# Antibody Fv variants against an anti-sigma factor antagonist

Target, an anti-sigma factor antagonist: MPEEVQKVLTFEIERDGNTAVVKCQGRLVAGTTEEFQRKVKLLLPETKVVVVDLAELAYVDSTGLGTLVRLYASARQQGCEFKLLHLGKQLRNVLKMTNLLSVFGETEDHGINIA

Starting Fv: VH: QVQLVQSGAEVKKPGASVKVSCKASGYTFRYYAISWVRQAPGQGLEWMGVIYSNGSTKYAQKLQGRVTMTTDTSTSTAYMELRSLRSDDTAVYYCARADLLGMDVWGQGTTVTVSS VL: DIQMTQSPSSLSASVGDRVTITCRASEDTTQELSWYQQKPGKAPKLLIYAKDFLQTGVPSRFSGSGSGTDFTLTISSLQPEDFATYYCQQGFISMTFGQGTKLEIK

Modelled complex:
């Protein structure tokens, strides 16, 4: 069987009315993004707000960043609000280096921002 | 409705400066960047720079040192100042609301003519 | 710096034709690319964002595609109002425009 030791991503989806919260753990990188994108994309037509909780996300590469951008685009097309919460130090640094921090916003708290 | 309204046309001499304003309405100003794009007569679009909602800027390399972009969040207005004008700065100057997906709302353009 | 090279620089076509315009990036970064339409005396108009997403209000005859460094704008059946200049732009890493493609009535 193929070895997958360094490419683990898990995520849990919790729904509350018109809002879905996706809590991510592990690594959003090439090899883990496809299932993530597919599952989150299915939420977009059914919800008004999708919140991706990144508090437990350990790492993101350029493929992972591109996946988040494409999900943002998909949500915009369907009138679904797409939010990122709990930007950990690593992700915040990546977004800063790519000039995306001002687009996705910056939050200092660890709570879920649904508005 | 989302709208960007720019200041009126300017005629300047070489060596002068110009400051173009861009007033935004119909959306939450701090959620988007403002990008500036110019177009010389008969030429293509030239990206000049962007100012993000947190006040940080990124300028096109050829304009570095001559351009300053600012915002006034209390009036939802962005400004672009170009200094040490040359005749090849004659162009229509556009502001545009920008996010990572592109520039979805554009101002009407401001013609700046630099002549002696 | 990422350089965007459009091809062709100009193109003549008839109403009803299928038109393809290409854009090549000097580097493979993240696949963020947008397409704009501009008519004389008007501000540009966003057509396609994030490579292949159609902006609201843009007719479905417009489509985008591509991967890596090569991107394509297609107009499936050209209409009289489509004669304009088209620009590509690399998204959030470089913000440079391609040099433009002028689409003219043959």
């Amino acid at each position: 069987m193929p070895e997958e030791v360094q490419k683990v991503l898990t995520f849990e989806i919790e729904r509350d009315g018109n809002t879905a919260v996706v809590k991510c753990q592990g690594r959003l990188v090439a090899g883990t993004t496809e299932e993530f994108q597919r599952k989150v994309k299915l939420l977009l037509p059914e919800t008004k707000v999708v919140v991706v909780d990144l508090a437990e996300l350990a790492y993101v590469d350029s493929t992972g960043l591109g996946t988040l951008v494409r999900l943002y685009a998909s949500a915009r097309q369907q009138g679904c609000e797409f939010k990122l919460l709990h930007l950990g130090k690593q992700l915040r640094n990546v977004l800063k280096m790519t000039n995306l921090l001002s687009v996705f916003g910056e939050t200092e708290d660890h709570g879920i921002n649904i508005a | 409705q989302v709208q960007l309204v720019q200041s009126g046309a300017e005629v300047k001499k070489p060596g002068a400066s110009v400051k173009v304003s861009c007033k935004a309405s119909g959306y939450t100003f701090r959620y988007y960047a403002i990008s500036w794009v110019r177009q010389a007569p008969g030429q293509g679009l030239e990206w000049m720079g962007v100012i993000y909602s947190n006040g940080s800027t990124k300028y096109a390399q050829k304009l570095q040192g001559r351009v300053t972009m600012t915002t006034d969040t209390s009036t939802s207005t962005a400004y672009m100042e170009l200094r040490s004008l040359r005749s090849d700065d004659t162009a229509v100057y556009y502001c545009a609301r920008a996010d990572l997906l592109g520039m979805d709302v554009w101002g009407q353009g401001t013609t700046v003519t630099v002549s002696s | 710096d990422i350089q965007m090279t459009q091809s062709p620089s100009s193109l003549s076509a008839s109403v009803g034709d299928r038109v393809t315009i290409t854009c090549r990036a000097s580097e493979d970064t993240t696949q963020e690319l947008s397409w704009y339409q501009q008519k004389p005396g008007k501000a540009p108009k966003l057509l396609i964002y994030a490579k292949d997403f159609l902006q609201t209000g843009v007719p479905s005859r417009f489509s985008g595609s591509g991967s890596g460094t090569d991107f394509t704008l297609t107009i499936s059946s050209l209409q009289p109002e489509d004669f304009a200049t088209y620009y590509c732009q690399q998204g959030f890493i470089s913000m440079t425009f391609g040099q433009g493609t002028k689409l003219e009535i043959k």

All structures and outcomes described here are computed predictions, and none has been checked by experiment.

## H:L100V

The CDR-H3 change H:L100V improves predicted binding over the starting design. (H: and L: mark the binder's heavy and light chains, each numbered sequentially; target residues have no prefix.) Valine keeps leucine's contacts with the largely hydrophobic patch of V69, Y72, L100, V103 and F104, and L:F53 gains packing against R70. The shorter side chain may let the Fv settle more closely. This variant becomes the current lead.

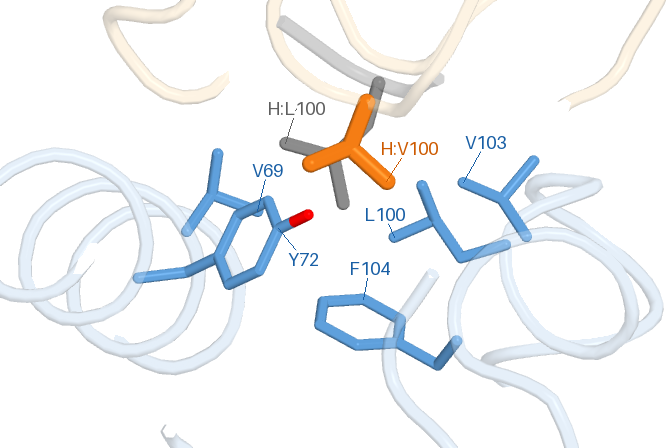
H:L100V with target residues V69, Y72, L100, V103 and F104, showing the old side chain in gray, the new one in orange and the target in blue. In every panel, a dashed line is a polar contact in that particular model; only those that persist from model to model count as bonds in the text.

## H:L101F

With H:L101F, also in CDR-H3, predicted binding is sharply reduced. Leucine lies against Y72, A73 and R76 on a target helix, whereas the phenylalanine variant cannot be placed reliably. A rigid ring may be too bulky here, and the current lead keeps leucine.

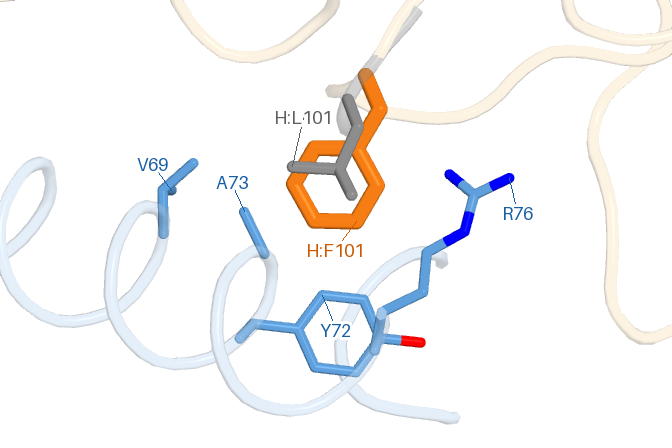
H:L101F beside target residues V69, Y72, A73 and R76.

## H:L101W

H:L101W greatly reduces predicted binding and is discarded. No dependable binding mode replaces leucine's fit against Y72, A73 and R76. Both aromatic replacements fare poorly, suggesting that size and shape matter here beyond hydrophobicity.

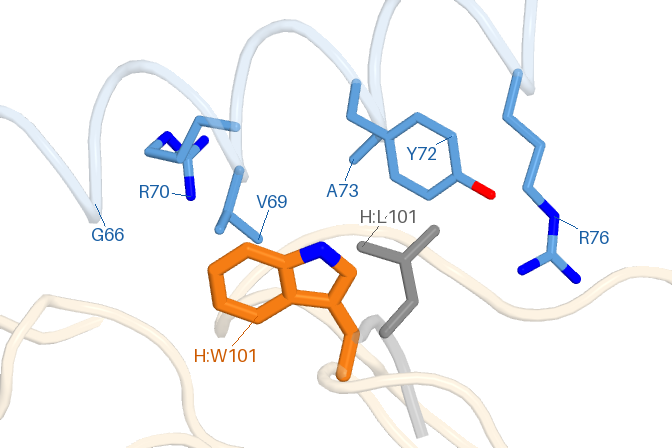
H:L101W laid onto the earlier design's pose, with target residues V69, Y72, A73 and R76.

## H:S53P and L:L54D

Combining H:S53P in CDR-H2 with L:L54D in CDR-L2 strongly reduces predicted binding. The original residues only graze S102 and Q77, respectively, so their contacts do not explain why the variant's placement becomes uncertain. Proline could distort its loop, or aspartate could introduce an unfavorable charge. Neither change is kept.

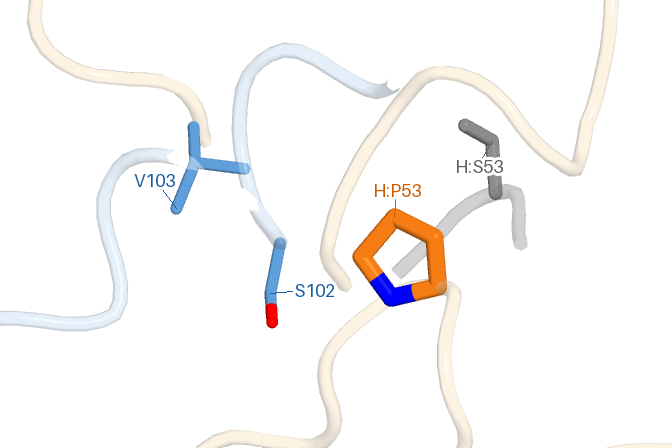
H:S53P near target residues S102 and V103.

## H:D99N and L:L54Y

Predicted binding is reduced by the pair H:D99N and L:L54Y, and the current lead stands. H:D99 in CDR-H3 hydrogen-bonds to Y72 and forms a salt bridge with R76, while L:L54 only brushes Q77. The variant has no well-defined position on the target. Neutral asparagine cannot form the salt bridge, a plausible cost, though the tyrosine may also contribute.

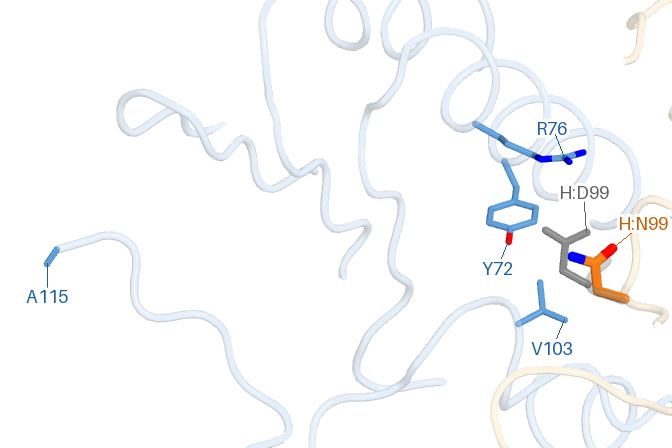
H:D99N with target residues Y72, R76, V103 and A115.

## H:K58L

H:K58L in CDR-H2 leaves predicted binding essentially unchanged. Lysine and leucine both make only marginal contact with N99. Elsewhere, L:T30 gains a hydrogen bond to the S62 backbone and H:D99 loses its bond to Y72, shifts that may offset each other. Lysine is retained.

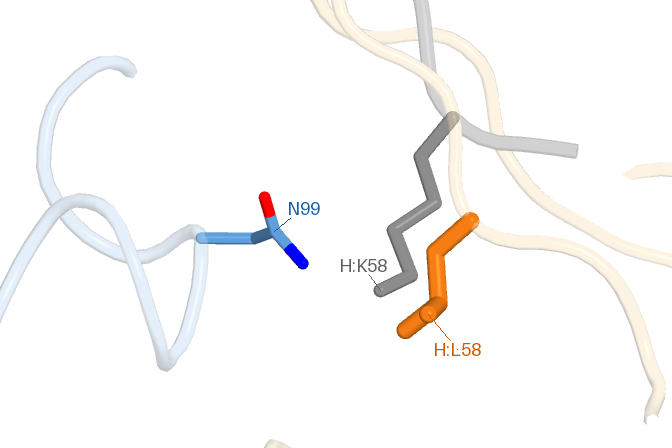
H:K58L next to target residue N99.

## H:Y52M

For H:Y52M, another CDR-H2 change, predicted binding stays about the same. Tyrosine hydrogen-bonds to the N99 backbone and rests against N99 and S102; methionine keeps only the N99 packing. The ring and its hydroxyl therefore appear dispensable, but the change offers no advantage and is not adopted.

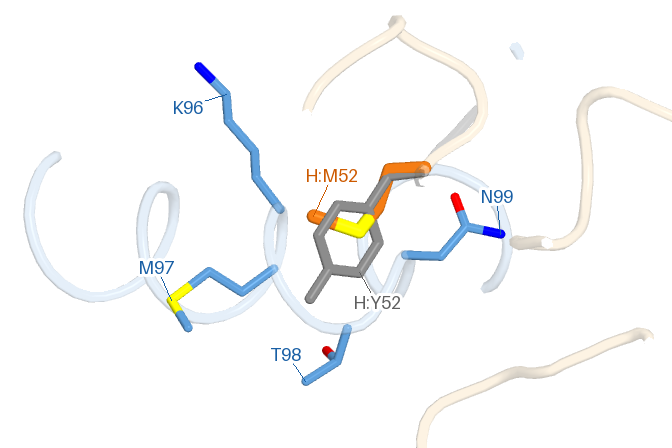
H:Y52M, with the old binder laid onto the new pose, near target residues M97, T98 and N99.

## L:D52S and L:F92V

Together, L:D52S in CDR-L2 and L:F92V in CDR-L3 reduce predicted binding by a wide margin. In the current lead, L:D52 forms a salt bridge with R70 and L:F92 covers V69 and L100. Serine removes the charge and valine offers much less nonpolar surface. Either loss could explain why no convincing complex emerges, and both changes are dropped.

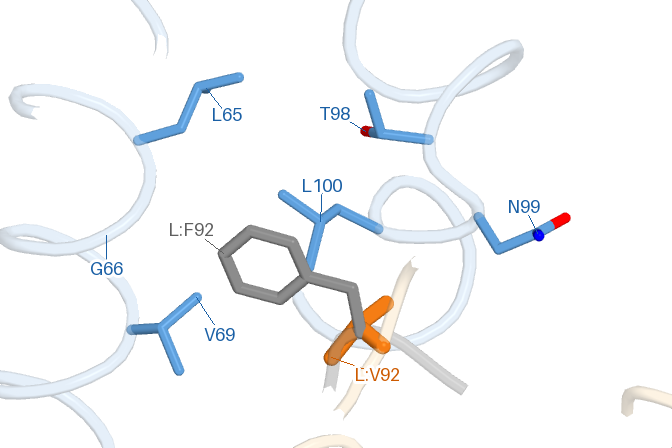
L:F92V with target residues L65, V69, T98 and L100.

## L:Y49D

The framework change L:Y49D markedly reduces predicted binding and is set aside. Tyrosine packs against A73, and with aspartate the binding mode is unresolved. A short, charged side chain is probably a poor cover for alanine's methyl group, even with the positive R76 nearby.

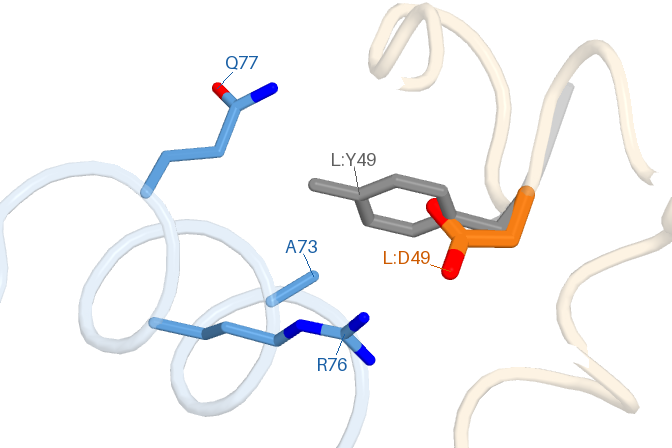
L:Y49D laid onto the earlier design's pose, with target residues A73, R76 and Q77.

## H:Y31R and H:Y32P

When H:Y31R and H:Y32P are made in CDR-H1, predicted binding is reduced. H:Y31 only skims A115 and H:Y32 has no persistent target contact, so lost contacts hardly account for the variant's uncertain placement. An altered loop shape is one possibility. Both tyrosines stay.

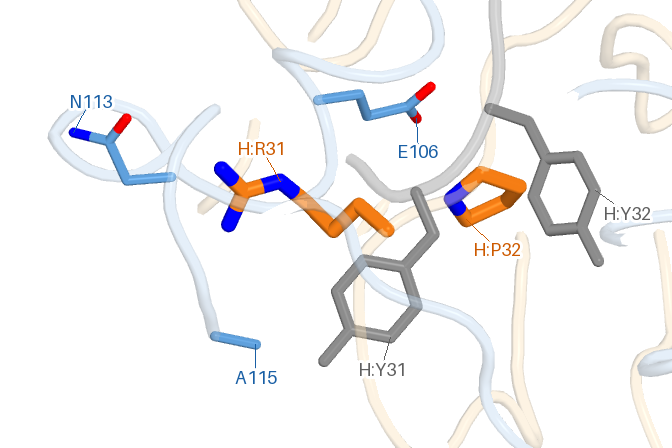
H:Y31R and H:Y32P near target residues E106, N113 and A115.

## L:A50P and L:I93K

The variant with L:A50P in CDR-L2 and L:I93K in CDR-L3 shows greatly reduced predicted binding. L:A50 hydrogen-bonds to R70 through its backbone, while L:I93 makes no lasting target contact. No reliable complex is obtained. Proline may disturb the backbone facing R70, although an effect of the lysine cannot be excluded. The current lead is kept.

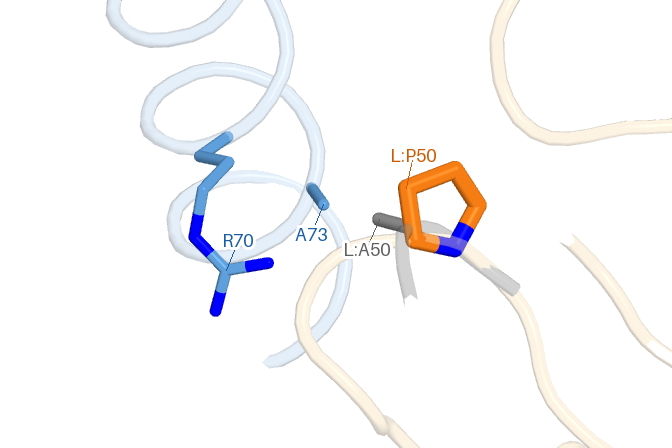
L:A50P laid onto the earlier design's pose, beside target residues R70 and A73.

## H:S56W and L:L54P

Pairing H:S56W in CDR-H2 with L:L54P leaves predicted binding roughly unchanged. Tryptophan just reaches L101, where serine had no steady contact, and position L:54 goes from grazing Q77 to a backbone hydrogen bond with it. The Fv shifts, however, separating H:Y52 from S102 and H:V100 from V103 and breaking the salt bridge between H:D99 and R76. Gains and losses seem to balance, and the pair is not carried forward.

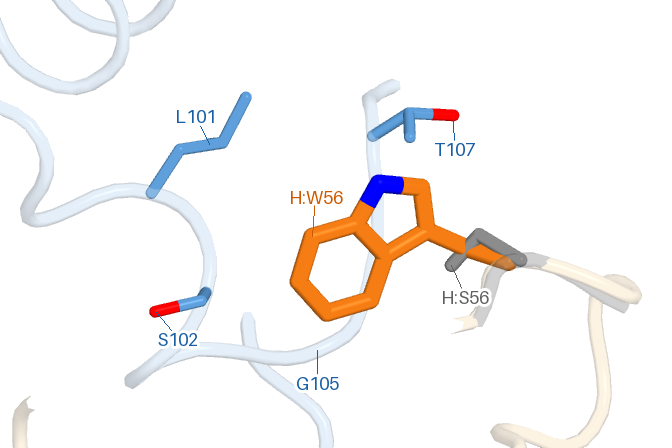
H:S56W, with the old binder laid onto the new pose, near target residues L101, S102 and G105.

## L:L54S

On its own, L:L54S has no clear effect on predicted binding. Leucine's faint contact with Q77 gives way to a backbone hydrogen bond, which needs no particular side chain. Leucine thus seems to contribute little, but it remains in the current lead.

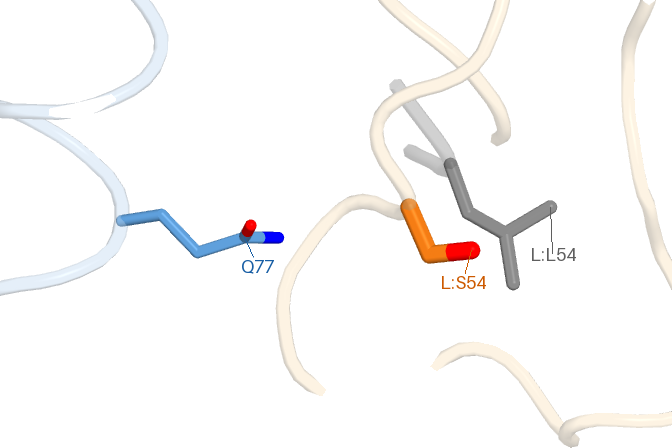
L:L54S beside target residue Q77.

## L:A50F and L:F92L

Predicted binding is severely reduced when L:A50F accompanies L:F92L. The original residues supply a backbone hydrogen bond to R70 and packing against V69 and L100, respectively; the variant's contacts cannot be assigned with confidence. Phenylalanine may crowd the helix where alanine fits, and leucine may cover less of the hydrophobic surface. Both changes are rejected.

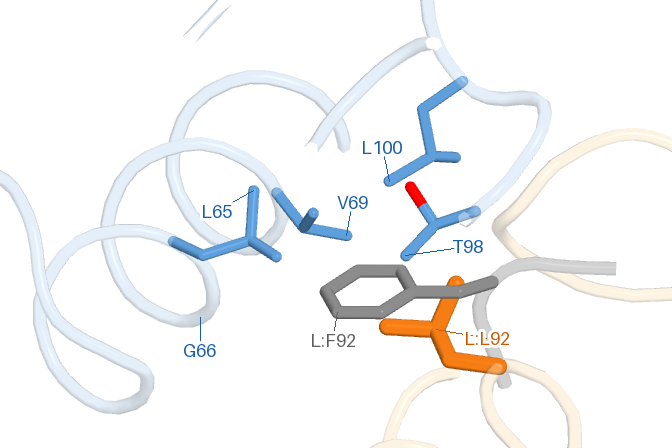
L:F92L with target residues L65, G66, V69, T98 and L100.

## H:Y31Q and L:F53I

H:Y31Q together with L:F53I in CDR-L2 leaves predicted binding much reduced, and neither is retained. L:F53 spreads across R70, A73, S74 and Q77, whereas H:Y31 is only just in contact with A115. The variant finds no trustworthy placement. Loss of the broad, flat ring at L:53 is the likelier cause, but the changes are not tested separately.

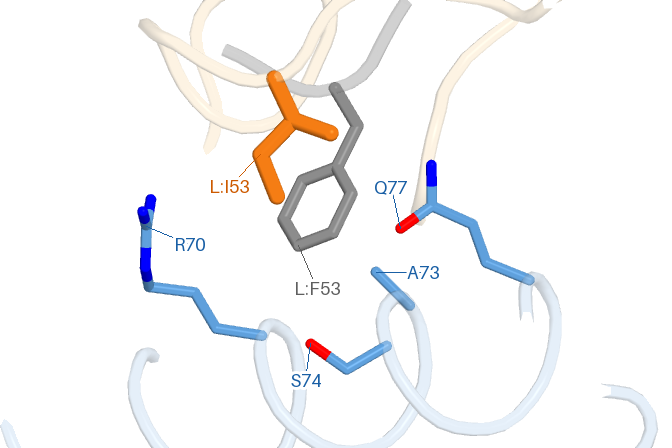
L:F53I with target residues R70, A73, S74 and Q77.

## H:Y52N and L:E32M

With H:Y52N and the CDR-L1 change L:E32M, predicted binding is improved. Asparagine keeps tyrosine's contact with S102 but gives up the packing and hydrogen bond at N99. Methionine packs against V69, as glutamate did, and L:Q31 gains packing against R70. An uncharged, nonpolar side chain should suit valine better than a carboxylate does, although the gain belongs to the pair. Both changes enter the current lead.

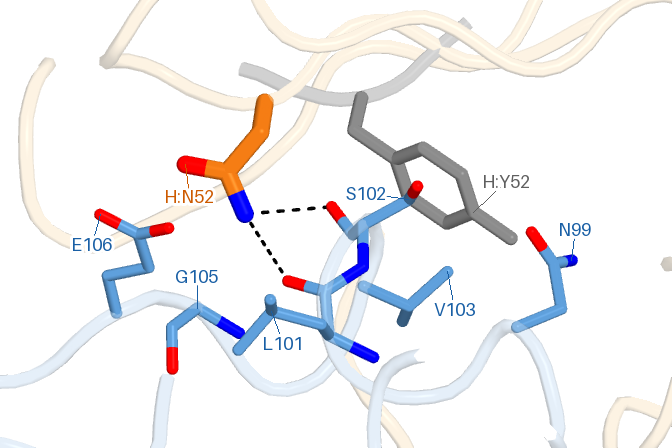
H:Y52N near target residues N99, L101, S102 and V103.

## H:D99T and L:F92L

Adding H:D99T and L:F92L reduces predicted binding, so the current lead is unaltered. Threonine loses aspartate's hydrogen bond to Y72 and salt bridge with R76, keeping only a glancing contact with V103. L:F53 also loses its packing against R70. Leucine preserves the contacts that L:F92 now makes with T98 and L100, and adds L65. This points toward H:D99T as the costlier change, in line with the H:D99N variant, though neither isolates that position.

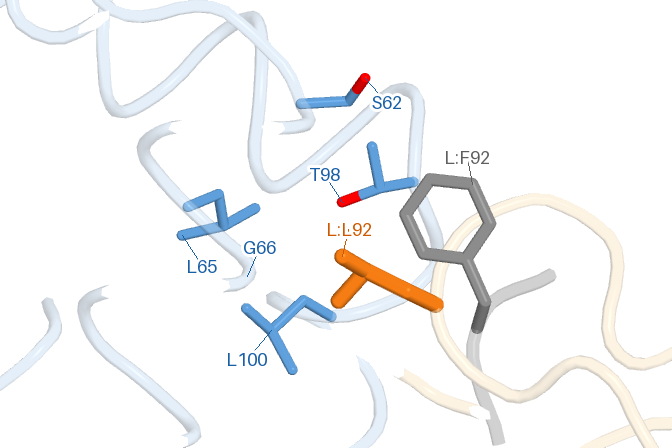
L:F92L with target residues S62, L65, G66, T98 and L100.

## L:T30A and L:Q31A

The CDR-L1 changes L:T30A and L:Q31A greatly improve predicted binding. At L:30, threonine's packing against S62 gives way to light contacts with S62, L65, G66 and V69. At L:31, alanine loses glutamine's hydrogen bond to R70 but packs against both G66 and R70. L:D28 gains packing against S62, while H:V100 loses it at V69. Because G66 has no side chain, smaller residues may let the loop lie closer to the helix. Both changes are carried forward.

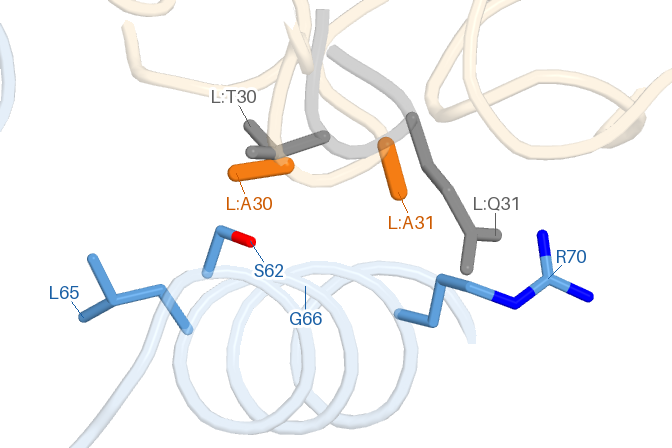
L:T30A and L:Q31A with target residues S62, L65, G66 and R70.

## Final design

The best design overall combines H:Y52N, H:L100V, L:T30A, L:Q31A and L:E32M. Its predicted binding is greatly improved over the start, and its interface is modelled with confidence.

Final Fv: VH: QVQLVQSGAEVKKPGASVKVSCKASGYTFRYYAISWVRQAPGQGLEWMGVINSNGSTKYAQKLQGRVTMTTDTSTSTAYMELRSLRSDDTAVYYCARADVLGMDVWGQGTTVTVSS VL: DIQMTQSPSSLSASVGDRVTITCRASEDTAAMLSWYQQKPGKAPKLLIYAKDFLQTGVPSRFSGSGSGTDFTLTISSLQPEDFATYYCQQGFISMTFGQGTKLEIK

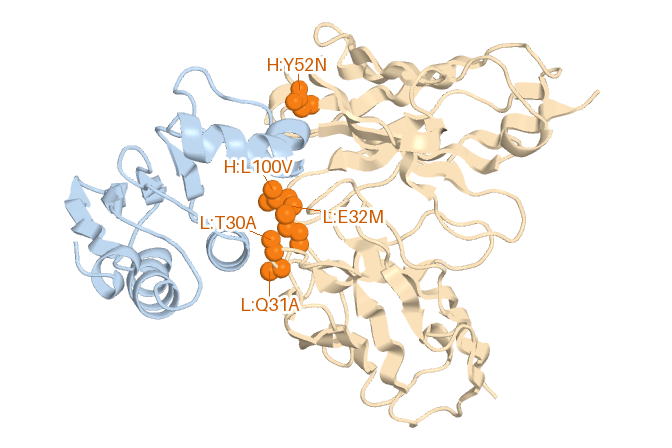
The final complex, with the target in pale blue, the binder in pale orange and side chains that differ from the start as orange spheres.

## What the predictions favor against this target

The predictions favor compact nonpolar side chains at the center of the interface: valine at H:100 against Y72, L100 and F104, and leucine at H:101 against Y72, A73 and R76. In CDR-L1, they favor alanines at L:30 and L:31 near G66, with methionine at L:32 against V69 and L100, although each of these arrives as part of a pair.

Aromatic residues appear to suit the flanks, with L:Y49 against A73, L:F53 along the helix from R70 to Q77, and L:F92 against L65 and T98. Acidic residues complement the target's arginines, H:D99 pairing with R76 and L:D52 with R70. Of these positions, only L:49 is changed in isolation. Backbone hydrogen bonds complete the modelled interface, from L:A50 to R70, L:L54 to Q77, and L:G91, L:F92 and L:S94 to N99.

The clearest things to avoid are aromatic rings at H:101 and aspartate at L:49. Paired changes also argue against removing either arginine-facing aspartate or placing proline or a bulky residue at L:50. Positions H:52, H:58 and L:54 are more permissive, each accepting a single change with little effect on predicted binding.